User: A proline, its ring exposed as a possible foothold, sits in a loop just beyond a helix of the Mu-like prophage FluMu N-terminal domain-containing protein from Comamonas. That protein is my target, and I have an 87-residue minibinder for it.

Target: MAQPRNNTKASAFRKPKEAEGKALRVVAKRDGFRRAGREWHGATVVPTSELDDQQYLQLTTDPMLDAILVDLPAESASDSKTE

Starting binder: PLYSSEEEMLSIVYYALKNNDLDYLVKKGYNLEILDYEPDMLQFRIENIYFFLAYDEETGKFKLTKIYEEDGKKIYKRFFSSVKIPQ

Structure prediction before any mutation:
Amino acid sequence: MAQPRNNTKASAFRKPKEAEGKALRVVAKRDGFRRAGREWHGATVVPTSELDDQQYLQLTTDPMLDAILVDLPAESASDSKTE
Amino acid sequence: PLYSSEEEMLSIVYYALKNNDLDYLVKKGYNLEILDYEPDMLQFRIENIYFFLAYDEETGKFKLTKIYEEDGKKIYKRFFSSVKIPQ
Repeated sequence: MAQPRNNTKASAFRKPKEAEGKALRVVAKRDGFRRAGREWHGATVVPTSELDDQQYLQLTTDPMLDAILVDLPAESASDSKTE
Repeated sequence: PLYSSEEEMLSIVYYALKNNDLDYLVKKGYNLEILDYEPDMLQFRIENIYFFLAYDEETGKFKLTKIYEEDGKKIYKRFFSSVKIPQ
């Protein structure tokens, strides 16, 4: 598989560039609301690198969720490979 | 052409969703793809227009969001209605 996968994921939607290296702070309108493979309790911060394109779309578009991009912890944001 | 305006296409989509009959869209000749679904959510694409339909428990209605994918994401809510998630 030398070629990049074109649109086989059935989605032209991609996480926006502004989300790279960031996280989503997610708050559900109902405690325990299930979306994107997990239950949401309180304010939860999830690195965007752990979300695929569909999960990101679900979290940022669902009327039951309030999701805001926030900075990752400084350690995760470093591009330096020390190890 | 399968539709003469964006407004016409959205009306046809709304009709199909309200009647729980996405086959209607296929029979009309639209290129439909189901991307994901849950009992309270449906992600789908018609031609190059992406839709996200999800139940809003606070209003008791499904909200339909139209998403354009040209050079980044645009989230654009069109209308709210009581529709069923297609089986």

How do they meet?

Advisor: All structures and binding effects here are predictions from computer-built interfaces, with nothing measured. The proline is target P63, which meets binder A54, D56 and K63. The binder's sheet also covers the target helix carrying L57, Q58 and T61, and reaches a loop around target A12 and F13. Binder D40, E57 and E58 form salt bridges with target R35, R30 and K29, respectively. Each trial is compared with the working design, the best sequence up to that point.

User: What do the binder substitutions Y37R and K73V do?

Advisor: They are expected to enhance affinity, and both enter the working design. Neither strand position keeps hold of the target before or after, so contacts don't explain the gain. Valine favors strands and might steady the sheet.

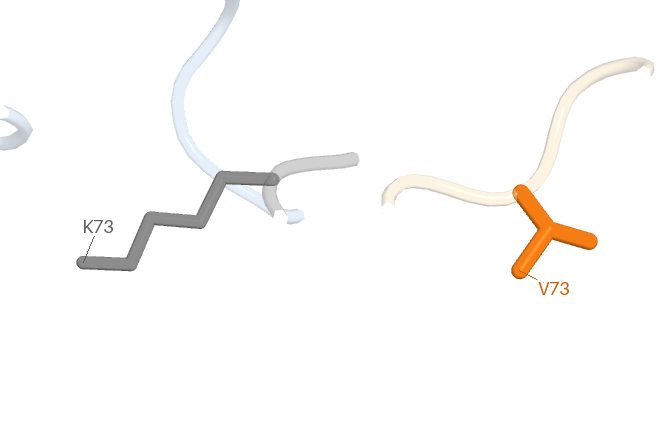
Binder K73V, with no target residue near enough to draw; close-ups show old side chains in gray, new ones in orange and target residues in blue. Dashes in these pictures mark polar contacts in a single prediction; the discussion ignores those that don't recur across predictions.

User: And E7K with I75L?

Advisor: This pair is predicted to be tolerated, with no real change, so the working design stays. Binder position 7, in the first helix, and 75, in the fifth strand, remain off the interface. Binder K63 gains a hydrogen bond to the backbone of target T61, without evident benefit.

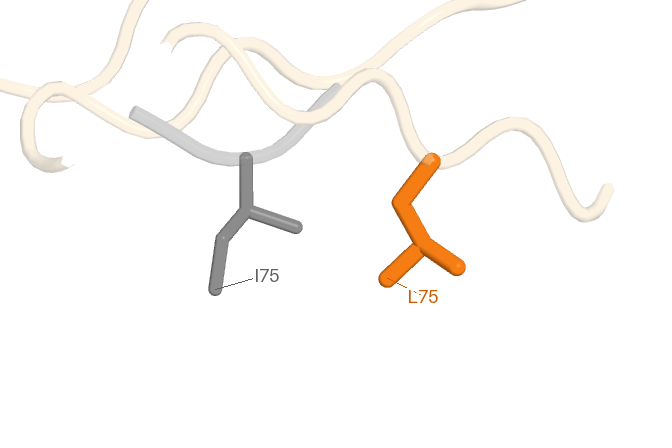
Binder I75L, with no target residue close enough to draw.

User: How about S11E and L35D?

Advisor: The prediction is severely damaging, and no reliable binding arrangement emerges. In the working design, binder S11 lies in a helix without lasting target contact, while L35, in the first strand, grazes target Q54. Aspartate is charged and a poor strand former, so it may unsettle that edge, though S11E could also contribute.

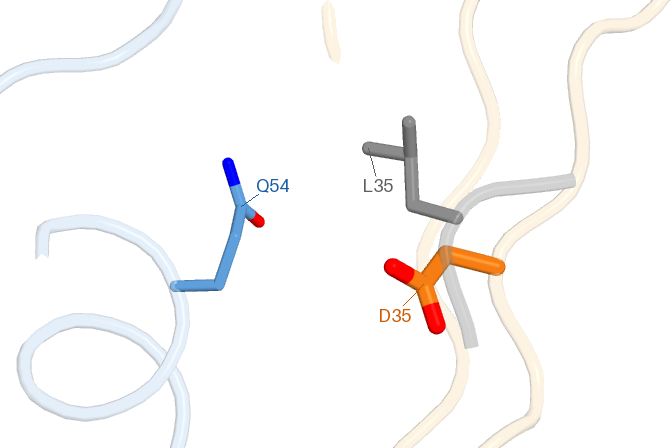
Binder L35D beside target Q54.

User: What happens with E58D and R78E?

Advisor: They are expected to reduce affinity sharply, leaving the binder's placement uncertain. Binder E58 normally reaches from a loop to form a salt bridge with target K29, and aspartate keeps that charge on a shorter arm. R78 has no regular target partner, but reversing its charge could disturb the binder itself. Either substitution may be responsible.

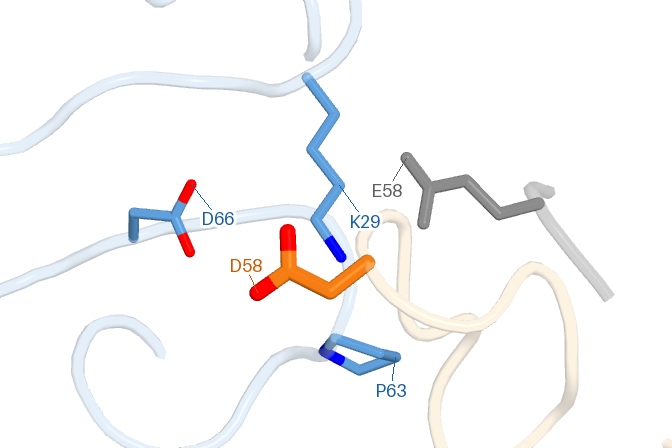
Binder E58D with target K29, P63 and D66.

User: Next is Y50F with F52G, both in the third strand.

Advisor: That is predicted to be damaging. Binder F50 still rests against target A12 and F13, as the tyrosine does. Glycine at 52, however, gives up the ring's contacts with target Q58, T61 and D62. Binder M41, Q43 and I67 pick up contacts along the target helix, but these apparently cannot replace the missing ring.

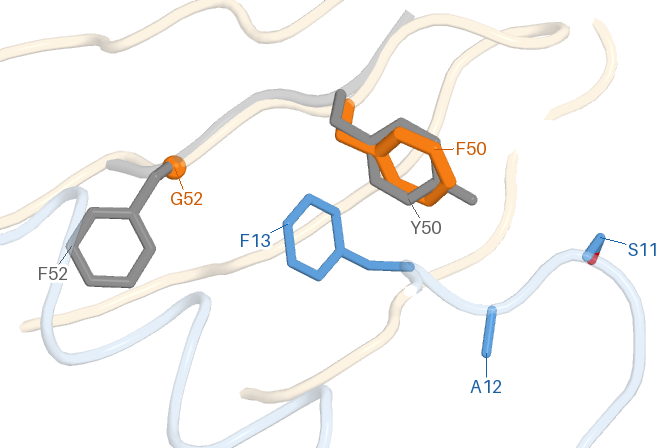
Binder Y50F and F52G, with target S11, A12 and F13.

User: What about A54V and T65K?

Advisor: A large loss of affinity is expected, with no dependable model of the complex. Binder A54, in the third strand, sits against target P63, and T65, in the fourth, against target T61. Both replacements are larger, so crowding is a plausible cause.

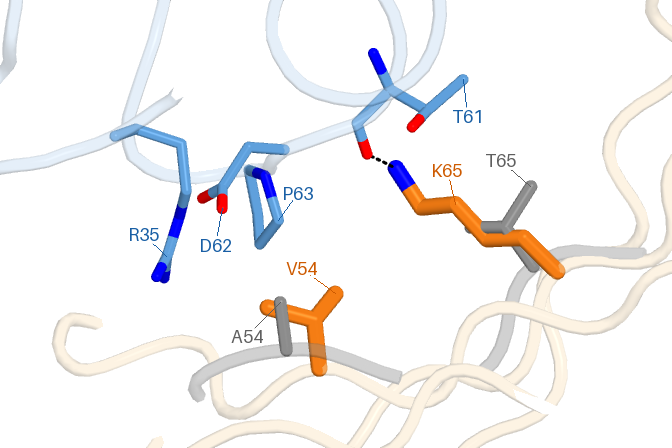
Binder A54V and T65K, with target R35, T61, D62 and P63.

User: And L35G together with K74N?

Advisor: These are predicted to be highly damaging, and the binder finds no convincing position. Glycine removes binder L35's light touch on target Q54, while binder K74 has no persistent contact in this working design. Both replacements suit strands poorly, which suggests a weakened sheet.

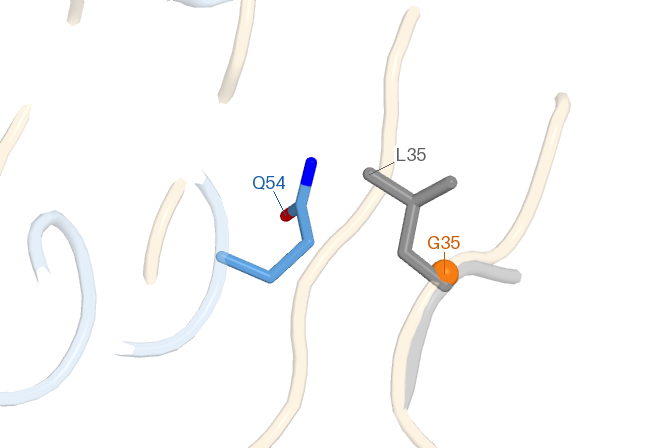
Binder L35G near target Q54.

User: How do G72W and K74E fare?

Advisor: Affinity is expected to fall. Neither fifth-strand position engages the target before or after, yet the binder shifts on the target. The contacts don't reveal why, although losing a flexible glycine or reversing a charge could reshape that strand.

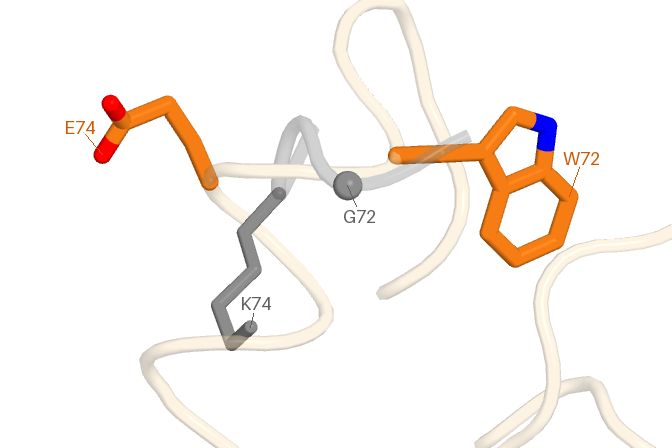
Binder G72W and K74E, with no target residue within drawing range.

User: What of E69R with Y76V?

Advisor: The pair is predicted to be very damaging, with no trustworthy docking. Binder E69, in a loop, skims target K9, A10 and A12, so arginine would bring bulk and positive charge near a lysine. Binder Y76 makes no sustained target contact, but its ring may support the fold. The two effects cannot be separated.

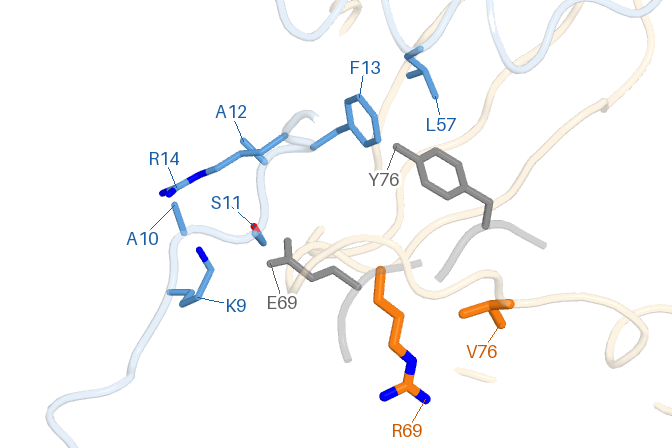
Binder E69R and Y76V, with target K9 through R14 and L57.

User: Suppose A54V is paired with E57P.

Advisor: That is expected to reduce affinity greatly, and the binding arrangement becomes unreliable. Binder E57 touches target M64 and forms a salt bridge with target R30; proline removes the charge and constrains the loop. A54V now appears in two heavy predicted losses, hinting at little room beside target P63, though it never appears alone.

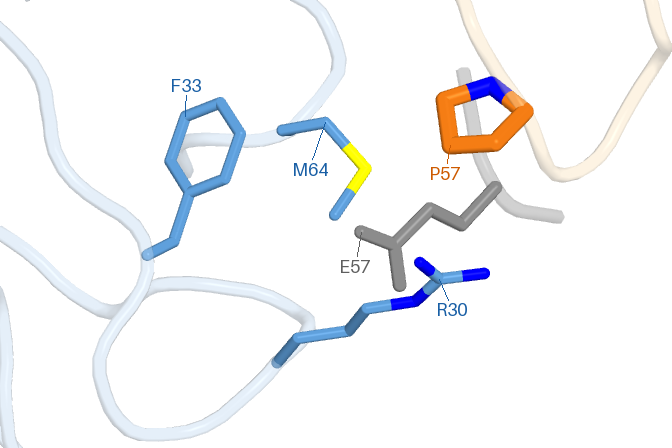
Binder E57P with target R30, F33 and M64.

User: What do histidines do, as Y50H and E58H?

Advisor: They are predicted to be tolerated, leaving things about level, and are not carried forward. Binder H50 trades the tyrosine's contacts with target A12 and F13 for one with target L57. H58 stays against target K29 without the salt bridge. That bridge therefore seems dispensable, unless the two substitutions offset each other.

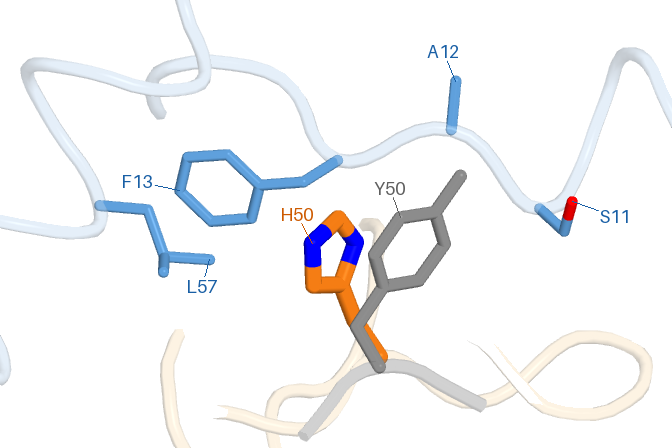
Binder Y50H with target S11, A12, F13 and L57.

User: And E38F with Y76R?

Advisor: Strongly damaging is the prediction, with no credible placement of the binder. Binder E38, in the first strand, only brushes target R35, but phenylalanine removes a negative charge near that arginine. Binder Y76 again loses its ring, which may matter structurally, although its slight role at the interface leaves the cause open.

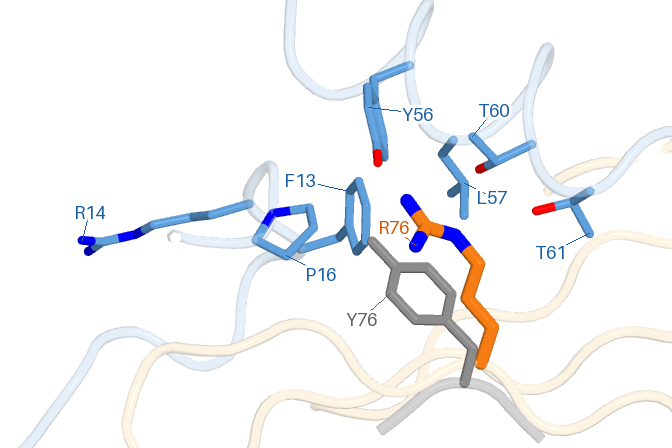
Binder Y76R, with target residues including F13, R14, Y56, L57 and T60.

User: What comes of Q43L and E58F?

Advisor: Together they are expected to enhance affinity, and both join the working design. In the second strand, binder Q43's hydrogen bonds to target Q54 and Q58 give way to leucine lying against Q54. F58 loses the salt bridge but touches both target K29 and M64, whose long side chains offer nonpolar surface to a ring. Binder Y50 and F52 also gain contact with target L57. Better nonpolar packing probably outweighs the lost polar bonds, though neither substitution can take sole credit.

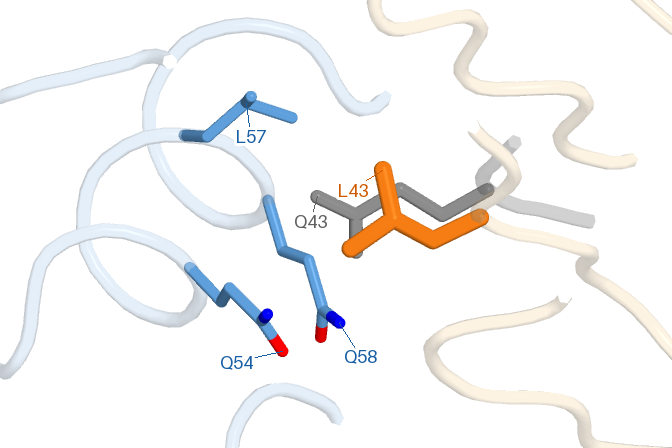
Binder Q43L with target Q54, L57 and Q58.

User: How about E69A and K77Q?

Advisor: These are predicted to be advantageous, and the working design takes both. Binder E69, by now against target F13 and R14, becomes an alanine nestled against target S11, A12 and F13. Position 77, in the fifth strand, stays off the interface. Binder R45 gains a hydrogen bond to the backbone of target S11, and binder K74 bonds to the side chain and backbone of target T60. The small alanine may let the surfaces settle closer, which would also fit the earlier result with arginine there.

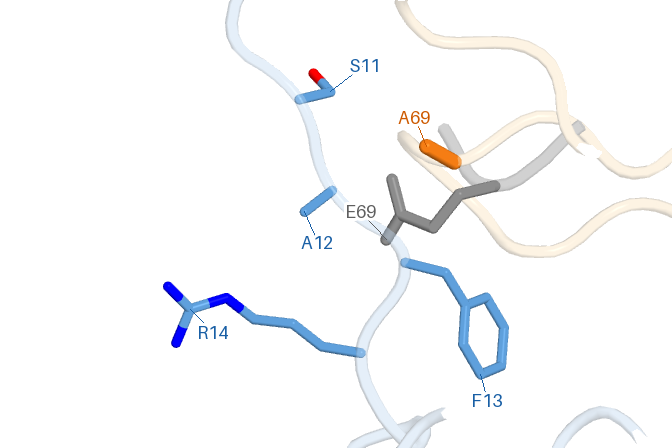
Binder E69A with target S11, A12, F13 and R14.

User: What about two valines, Y50V and I67V?

Advisor: They are expected to reduce affinity. Binder Y50 spans target A12, F13 and L57 and hydrogen-bonds to the F13 backbone, whereas valine touches only F13. V67, in the fourth strand, keeps isoleucine's contacts with target F13 and L57. Binder E70 gains contact with target R14, but R45 and K74 lose hydrogen bonds. The smaller side chains probably underfill this hydrophobic patch.

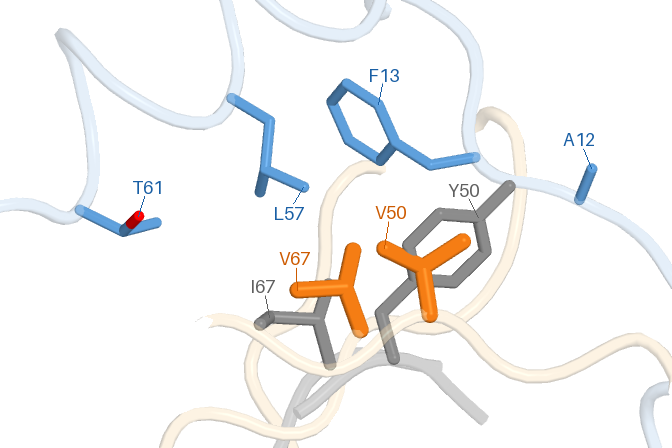
Binder Y50V and I67V, with target A12, F13, L57 and T61.

User: And F52I with E70L?

Advisor: This trial is predicted to be damaging. Binder I52 touches target L57 and T61 but lacks the ring's reach to Q58 and D62, and binder K74 loses its hydrogen bonds to target T60 and T61. Loop position 70 has no firm contact either way. Taken with the glycine variant, this suggests that position 52 needs a broad side chain.

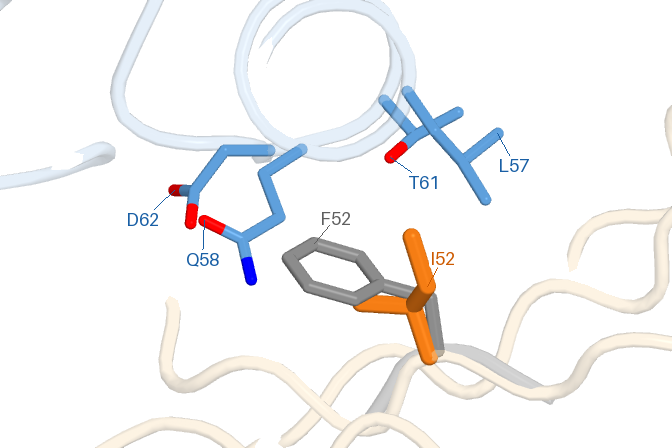
Binder F52I with target L57, Q58, T61 and D62.

User: What follows from M41E and E70S?

Advisor: A steep drop in affinity is expected, and the complex can no longer be modelled with confidence. Binder M41, in the second strand, lies along target R35, while E70 contributes no stable contact. Glutamate might seem a natural partner for arginine, but binder D40 already fills that role. Methionine's nonpolar surface may matter more, although E70S is not ruled out.

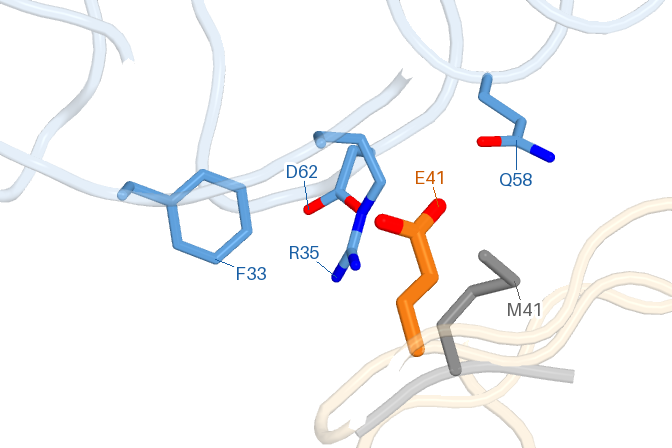
Binder M41E with target F33, R35, Q58 and D62.

User: How do R45M and E47R come out?

Advisor: They are predicted to be deeply damaging, with the binding position in doubt. Methionine cannot reproduce the hydrogen bond from binder R45, in the second strand, to the backbone of target S11. Binder E47, in the adjoining loop, just grazes S11, and its charge is reversed. Either could loosen the hold on this target loop.

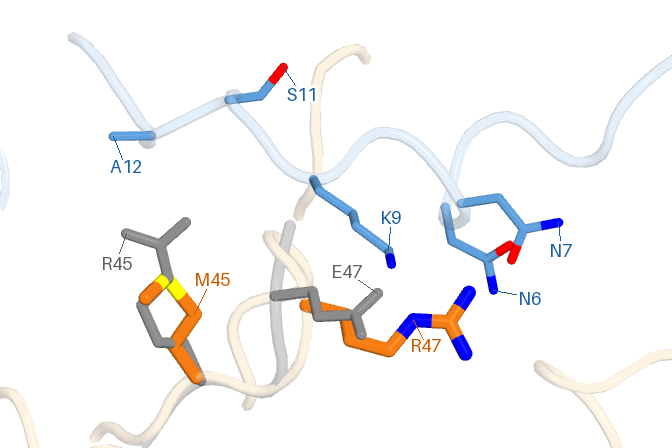
Binder R45M and E47R, with target N6, N7, K9, S11 and A12.

User: What about D56W and K63F?

Advisor: Affinity is expected to decline. Both rings touch target P63, as the original side chains do, but the binder shifts. Binder R45 loses its bond to target S11, A69 its contact with target A12, and K74 its bond to the backbone of target T60. Aromatic rings often pair well with proline, yet here their bulk seems to disturb the wider fit.

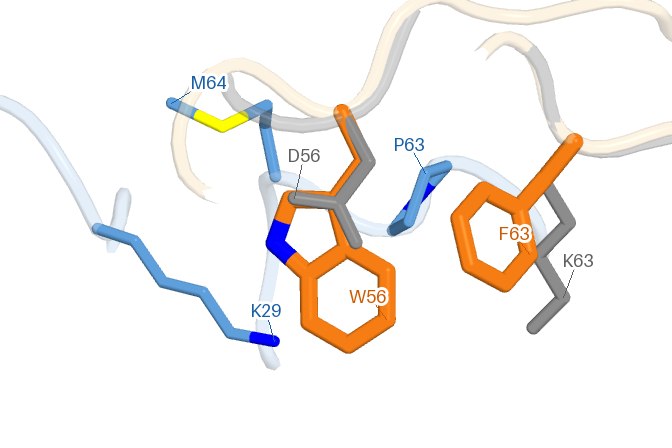
Binder D56W and K63F, with target K29, P63 and M64.

User: Which design is best overall?

Advisor: The one carrying Y37R, K73V, Q43L, E58F, E69A and K77Q. It is expected to enhance affinity greatly over the start, and its interface is predicted with confidence.

Final binder: PLYSSEEEMLSIVYYALKNNDLDYLVKKGYNLEILDREPDMLLFRIENIYFFLAYDEFTGKFKLTKIYAEDGVKIYQRFFSSVKIPQ

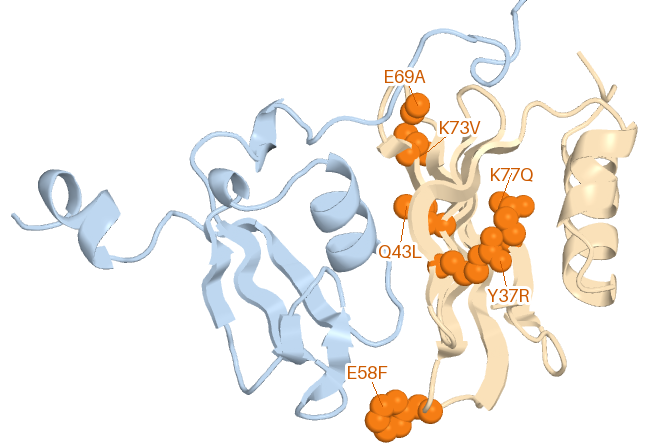
The whole final complex, with the target pale blue, the binder pale orange and side chains that differ from the start as orange spheres.

User: So what does this target want from a binder?

Advisor: The predictions favor a sheet with broad, mostly nonpolar coverage of the target helix and its neighboring loops. Binder F52 covers target Q58, T61 and D62, while Y50 and I67 meet target F13 and L57. Leucines at binder 35 and 43 suit target Q54, methionine at 41 suits target R35, and a ring at 58 suits target K29 and M64. Small residues appear best at binder 54, 65 and 69, facing target P63, T61 and the S11 to F13 loop, respectively.

Polar anchors surround this core. Binder D40 and E57 form salt bridges with target R35 and R30, while binder D36, R45 and K74 hydrogen-bond to target Q58, the S11 backbone, and T60 and T61, respectively.

Because the substitutions come in pairs, each single preference is an inference. Still, the predictions argue against crowding target P63, trimming binder 50 or 52 to a small or branched side chain, putting acids at binder 35 or 41, stripping the polar anchors, or replacing binder Y76 simply because it makes little contact.